# A helical minibinder against FabZ from Sulfitobacter litoralis

The target was the 3-hydroxyacyl-[acyl-carrier-protein] dehydratase FabZ of *Sulfitobacter litoralis*, an enzyme of bacterial fatty acid synthesis.

Target sequence: MAETYARADLDLIKKIIPHRDPFLMIDEVIEIDGYKSGVGIKNVRADDPILAGHFPDDPVFPGVLIIEAMGQTAGLVAGLGMRAYGSDGPVGRVALMTIDKVRLKHPVYGGDRLELHLQTLRGGPGARIWTFKGEAKVGSKTVCLAEFNGMHDTSQK

Starting 66-residue minibinder: SMSLTEKLFIEFIYLIDKLYENGRTEAFNKYASKFLEIMFNGSETEEERQEVLKDMIKEIKEILKQ

Here is the predicted structure of the unmutated complex.
């Protein structure tokens, strides 16, 4: 078994997924279990510029960005899993194609620590098709649910 | 100062959540899916991303008028 990680800091995240500021939404991924699951962490800053315009009277972290953060977490978990358990061929990444079953349950505010719980429902080394279940939490409160569908893509690293 | 891509990103972000809030969840899923795709697709140029964002913004605005 190749090298495995229980967590990924920002430096490792940048090696695995292509996202960069201002589009990189996650700060860390913890509790990584191979390609099977992981928990992304987004510390929503109270001074985040996106909150000023969404909405000036009631600043709320945008729901689509919660979903994006879950997607980045899924990509990180799959990317590390393929590297840990895959062959020497092109590793690539899991490119997310669609989302489904979105439920935005509660608002997320500046200062919240957003936990992005991702679980692989279908996928693994050699799989072309990947699906994930995502549950975003603040404390014990579920704030968002979504499912993600993706495909292993070796055309870009 | 913000690049054009950053300005389009912010405009999209502010608009798409309105689809969900207005009960247009199928439209929300469609545009959120396209957004996820372009953010993961490393083969697109910055100009290609800008054009996708512009098109989605235009379409969402039209839906929200209905």
């Amino acid at each position: 078994m190749a090298e495995t990680y229980a967590r990924a800091d920002l430096d490792l995240i940048k090696k695995i997924i292509p996202h960069r500021d201002p589009f990189l939404m996650i700060d860390e991924v913890i509790e990584i279990d191979g390609y099977k699951s992981g928990v992304g962490i987004k510390n929503v800053r109270a001074d985040d510029p996106i909150l000023a315009g969404h909405f000036p009277d009631d600043p709320v972290f945008p729901g689509v960005l919660i979903i994006e953060a879950m997607g980045q977490t899924a990509g990180l978990v799959a990317g590390l899993g393929m590297r840990a358990y895959g062959s020497d061929g092109p590793v690539g990444r899991v490119a997310l194609m669609t989302i489904d079953k979105v439920r935005l349950k509660h608002p997320v505010y500046g200062g919240d620590r957003l936990e992005l719980h991702l679980q692989t429902l279908r996928g693994g080394p050699g799989a072309r098709i990947w699906t994930f279940k995502g549950e975003a939490k603040v404390g014990s409160k579920t704030v968002c649910l979504a499912e993600f569908n993706g495909m292993h893509d070796t055309s870009q690293k | 100062s913000m690049s054009l891509t950053e300005k389009l990103f912010i405009e999209f972000i502010y608009l798409i959540d309105k689809l969900y809030e207005n009960g247009r969840t199928e439209a929300f899923n469609k545009y959120a899916s396209k957004f996820l795709e372009i953010m993961f697709n490393g083969s697109e140029t910055e100009e290609e991303r800008q054009e996708v964002l512009k098109d989605m913004i235009k379409e969402i605005k039209e839906i929200l008028k209905q």

The site on the target comprised a helix bearing V64, E68 and Q72, a strand bearing L96 to I99, a helical turn around I50, and loops carrying H19, F23, H54 and L104. The binder covered it with its first two helices. Every structure, gain, loss and neutral result described here was estimated by computation, and none was measured. Each mutant of the binder was built on the best design so far and compared with it.

## Helices 1 and 2 across the site

The first mutant was F9V/S33T. In helix 1, F9 had rested against target F23 and L65, while S33 in helix 2 had touched target T98 and hydrogen-bonded to the I99 backbone. With these mutations, recognition of the target was predicted to deteriorate. V9 reached only F23, and T33 kept the hydrogen bond but lost T98. Thinner packing was a plausible cause, though neither mutation was tested alone.

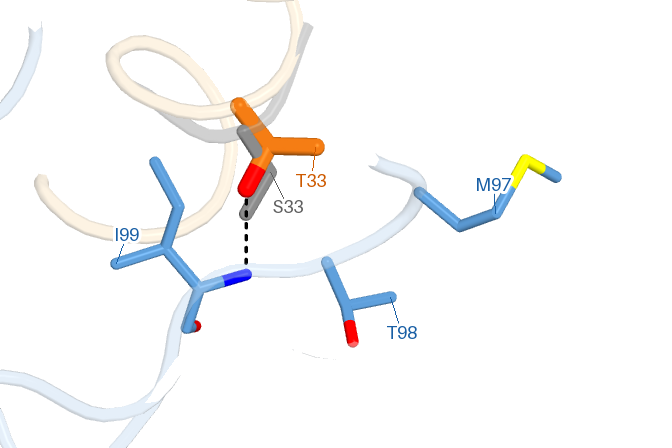
Binder mutation S33T beside target M97, T98 and I99, with the old side chain in gray, the new one in orange and target residues in blue. In every panel, a dashed line is a polar contact in that particular model; the text follows the consensus of the predictions, so the two can differ.

F40H altered the end of helix 2, where phenylalanine had lain among target H19, G71, Q72, G75 and L96. This variant was a better predicted binder than the starting design and was carried forward. H40 retained H19, Q72, L96 and a backbone hydrogen bond to target R93, and added a hydrogen bond to target E68. An imidazole probably suited this partly polar pocket because it could both pack and partner the carboxylate.

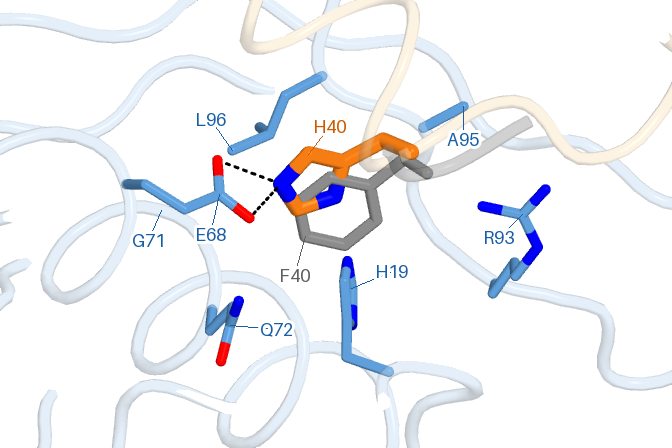
Binder mutation F40H among target H19, E68, Q72, R93 and L96.

Y14V/D17H replaced two helix 1 residues that had hydrogen-bonded to the target backbone, Y14 at I50 and G53, and D17 at G63 and V64. The modelled grip on the target loosened greatly. Both new side chains merely touched target F55, which apparently could not compensate for the missing hydrogen bonds.

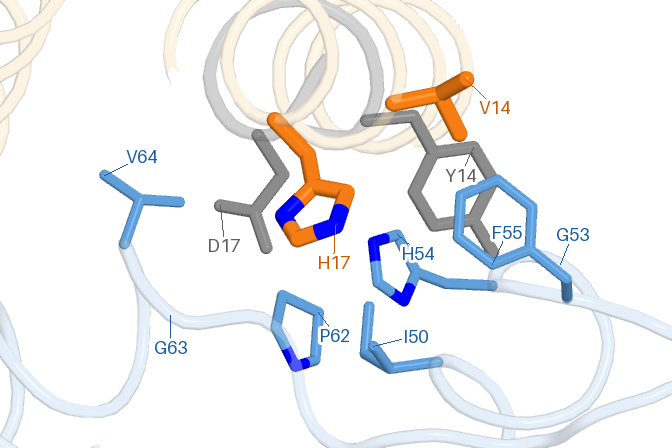
Binder mutations Y14V/D17H near target I50, G53, F55, G63 and V64.

D17N/F35V neutralised the same aspartate and shortened F35, which had packed from helix 2 against target V64, L65 and E68. The pair left the design a far weaker predicted binder. N17 preserved the backbone hydrogen bonds, but V35 reached only E68, and binder H40 lost its bond to that glutamate. The missing charge, the missing ring or both could have been responsible.

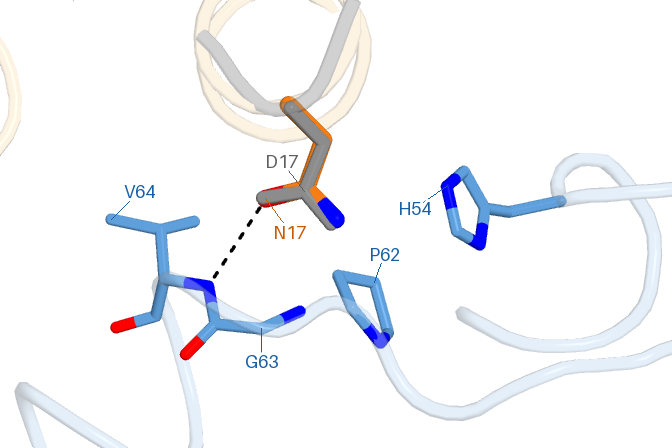
Binder mutation D17N beside target H54, P62, G63 and V64.

## Helix 2 along the target strand

S33E/R49P changed the serine beside target T98 and I99, together with a helix 3 arginine that had no lasting contact with the target. Recognition was predicted to continue essentially unaltered, and neither mutation was kept. E33 maintained the backbone hydrogen bond and added packing against I99, while P49 stayed out of the interface. Binder A32 and L36 lost contact with I99, perhaps cancelling any benefit.

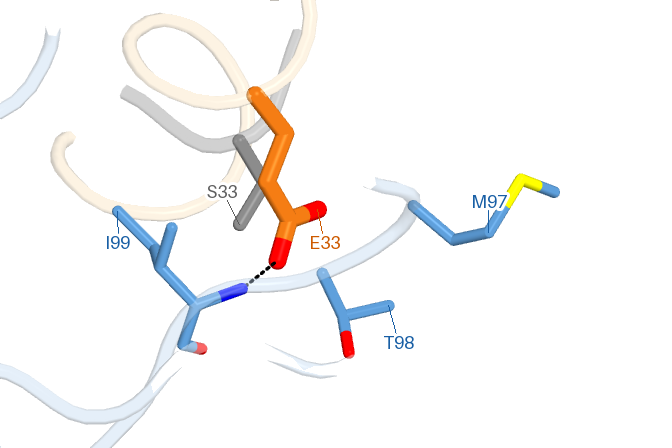
Binder mutation S33E alongside target M97, T98 and I99.

N29F/S33M placed hydrophobic residues at that serine and at N29, which had only grazed target I99 and V102. The variant was computed to be a much worse binder than the best design so far. F29 met target V102 and M33 lay along M97 to I99, but binder Y14 lost its hydrogen bonds to target I50 and G53. Extra bulk on helix 2 may have shifted helix 1.

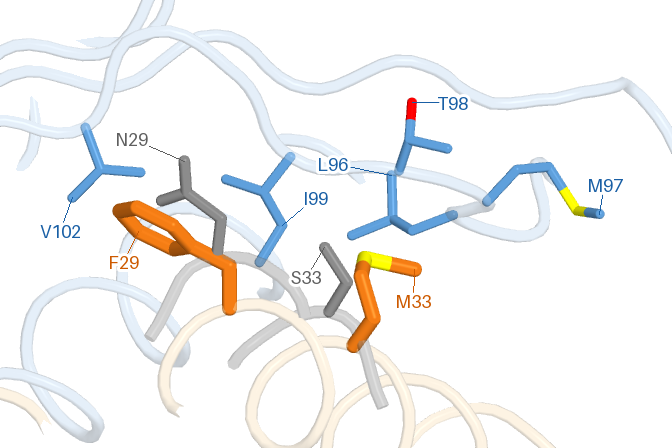
Binder mutations N29F/S33M facing target M97, T98, I99 and V102.

In L36I/M39F, the original leucine had contacted target I67, L96, I99 and F148, and the methionine had touched target F23 and E68, with a backbone hydrogen bond to H19. The predicted grip slackened sharply. I36 no longer reached I67, and F39 kept its packing partners but lost the hydrogen bond. The branched isoleucine or the rigid ring may have prevented helix 2 from seating well.

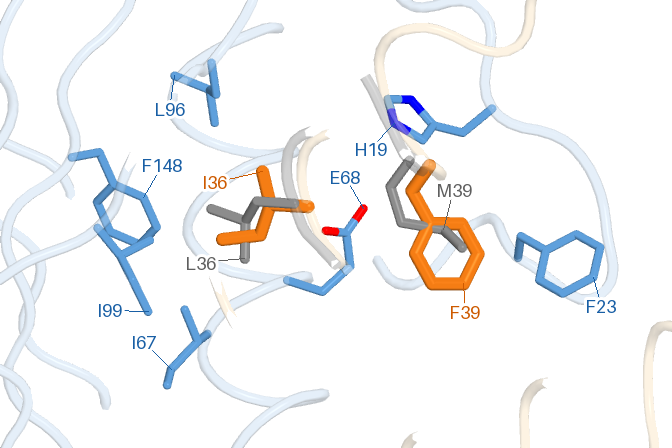
Binder mutations L36I/M39F with target H19, F23, I67, E68, L96, I99 and F148.

## Around target V64, I67 and L104

Y20E removed a helix 1 tyrosine that had leaned on target L104 and hydrogen-bonded to its backbone. It left the design a weaker binder in the prediction. E20 still touched L104 but made no such bond, and binder D17 lost its bond to target V64. Glutamate, shorter and normally unable to donate a hydrogen bond, probably could not stand in for the phenol.

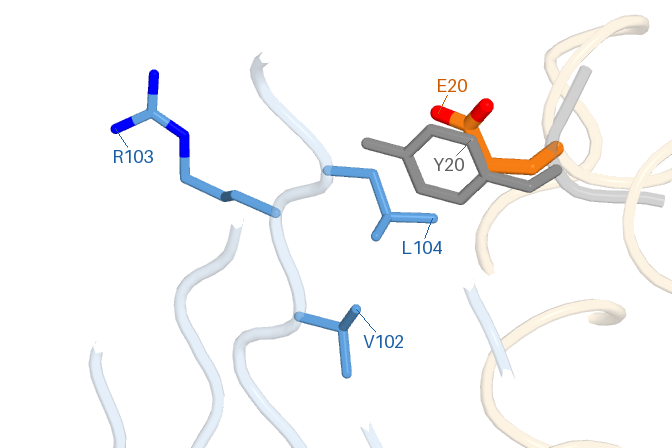
Binder mutation Y20E next to target V102, R103 and L104.

L36F enlarged the leucine facing target I67, L96, I99 and F148. With this mutation, recognition was expected to deteriorate severely. F36 exchanged L96 for target E68, while the hydrogen bonds from binder M39 to target H19 and from binder H40 to E68 disappeared. The ring seemed too large for the space and likely displaced the end of the helix.

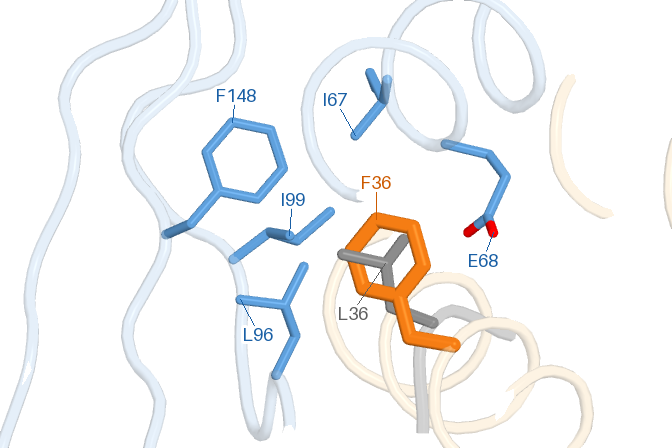
Binder mutation L36F among target I67, E68, L96, I99 and F148.

I16M changed a helix 1 residue whose only steady partner had been target V64. The variant was a far poorer predicted binder than the best design so far. M16 still touched V64, so the local contacts did not explain the result. Binder I10 and Y14 both lost hold of target I50, which suggested a shift of the helix.

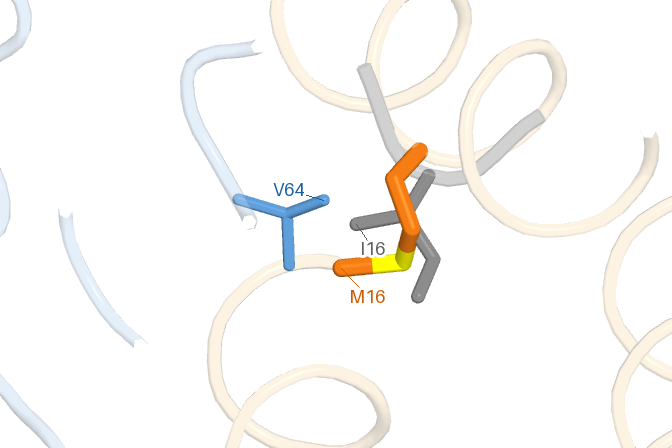
Binder mutation I16M against target V64.

S33E/L36V lengthened the serine beside target T98 and I99 and shortened the leucine facing target I67, L96, I99 and F148. The computed grip tightened, and both mutations joined F40H in the best design so far. E33 lay against T98 and I99 with the backbone hydrogen bond intact, while V36 touched only L96 and I99. A smaller residue may have let helix 2 settle along the strand. The neutral result of S33E/R49P pointed towards a role for valine, but neither mutation had been isolated.

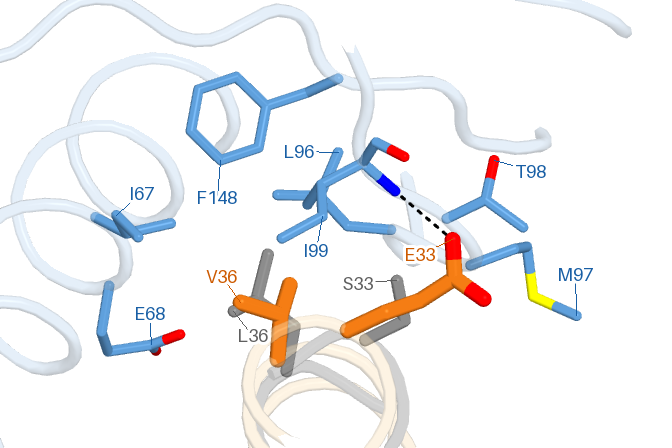
Binder mutations S33E/L36V with target I67, L96, T98, I99 and F148.

## Polar contacts and neighbouring hydrophobic patches

D17L put a hydrophobic side chain where aspartate had touched target H54 and P62 and bonded to the backbone of G63 and V64. It left the design a much weaker predicted binder. No reliable placement on the target emerged, so new contacts could not be assigned. Leucine presumably left those backbone groups without a hydrogen-bonding partner.

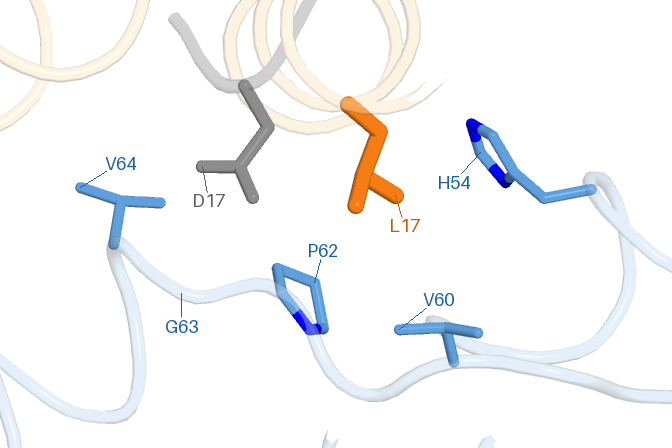
Binder mutation D17L near target H54, P62, G63 and V64.

N41E introduced a charge into the loop after helix 2, where asparagine had just brushed target R93. Once it was made, predicted recognition fell steeply. E41 found no stable partner, and binder H40 lost its hydrogen bond to target E68 and its contact with Q72. Asparagine may have supported a loop conformation that positioned the histidine.

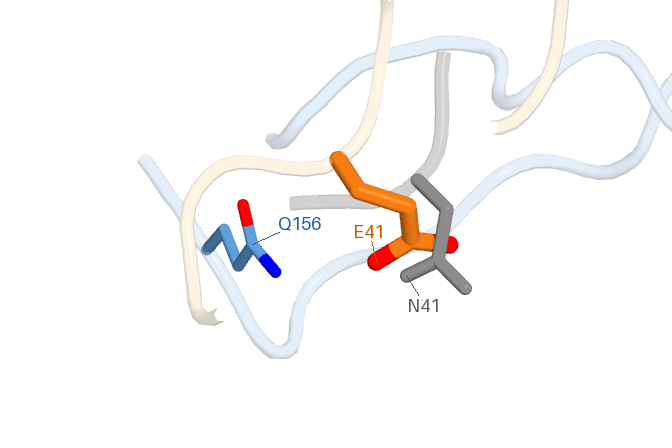
Binder mutation N41E with target Q156.

Y14V/D17H was then tried on the updated design, again replacing the residues bonded to the backbone of target I50, G53, G63 and V64. The variant was modelled as a far worse binder than the best design so far. This time its bound position was uncertain. The revised helix 2 apparently could not offset the loss of these helix 1 interactions.

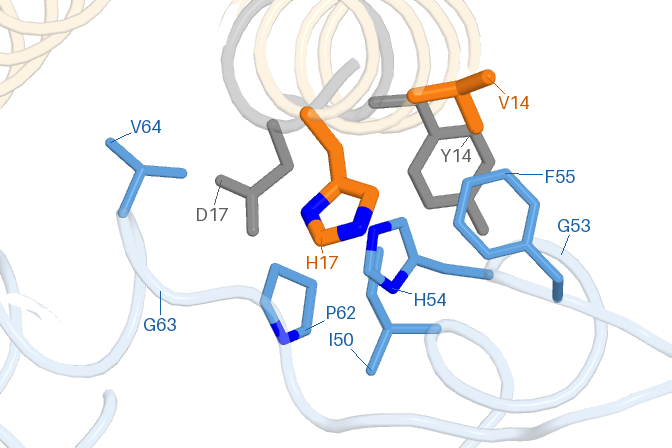
Binder mutations Y14V/D17H with target I50, G53, H54, G63 and V64.

E21A/F35R changed a helix 1 glutamate that had touched target F55 and the helix 2 ring that had covered target V64, L65 and E68. The predicted hold on the target loosened greatly. A21 made no persistent contact, and R35 formed a salt bridge with E68 but abandoned V64 and L65. The charge pair was probably a poor exchange for hydrophobic packing, although E21A may also have contributed.

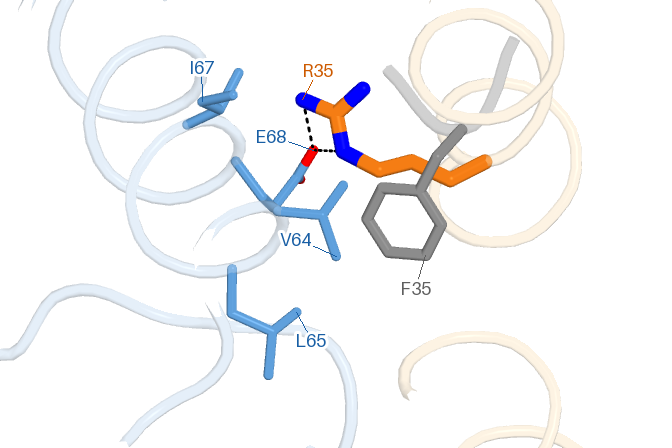
Binder mutation F35R facing target V64, L65, I67 and E68.

I10L moved the branch point of a helix 1 side chain that had spanned target F23 and I50. It left the design about equally good as a predicted binder and was not adopted. L10 touched only F23, and binder Y14 lost its packing on I50 and its hydrogen bond to target G53. The contacts did not explain why these losses were tolerated.

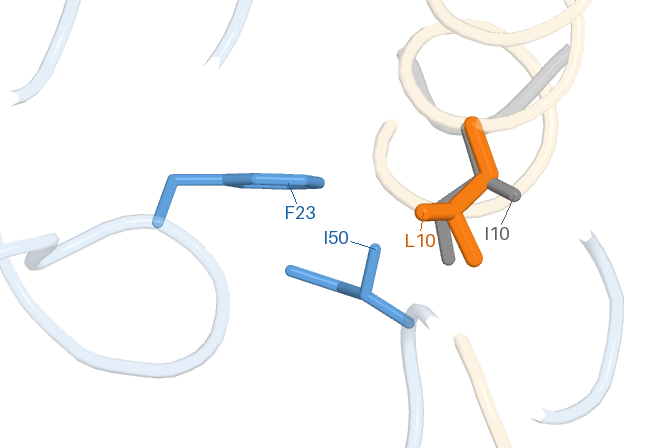
Binder mutation I10L with target F23 and I50.

## The interface as a whole

The best design overall carried S33E/L36V/F40H. It was predicted to bind far better than the starting design, and its interface was modelled with confidence.

Final sequence: SMSLTEKLFIEFIYLIDKLYENGRTEAFNKYAEKFVEIMHNGSETEEERQEVLKDMIKEIKEILKQ

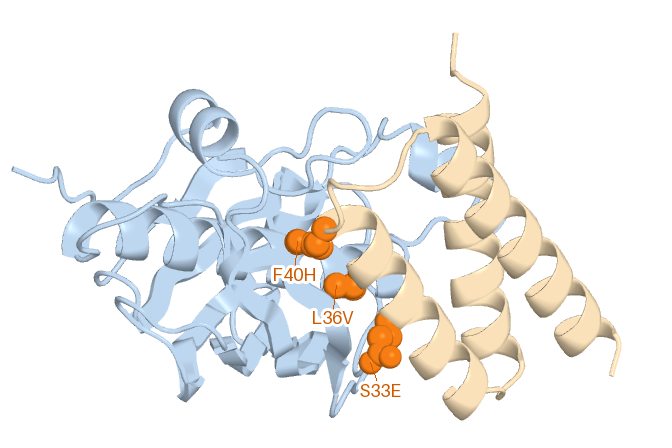
The whole final complex, with the target in pale blue, the binder in pale orange and the side chains that differ from the start as orange spheres.

On helix 1, the predictions favored side chains that hydrogen-bonded to the target backbone: Y14 at target I50 and G53, D17 at G63 and V64, and Y20 at L104. Hydrophobic binder residues F9, I13 and I16 covered the patch formed by target F23, V64 and L65, and position 10 accepted either isoleucine or leucine.

On helix 2, they favored histidine at position 40, within reach of target E68, and a small hydrophobic valine at 36 combined with glutamate at 33. Retaining F35 and M39 was also favored, although that evidence came only from double mutants.

The predictions argued against removing the backbone-bonding side chains, placing an aromatic ring at 36, adding hydrophobic bulk at 29 and 33 together, or introducing methionine at 16 or glutamate at 41. A new local contact was seldom worth having when it came with the loss of hydrogen bonds elsewhere in the interface.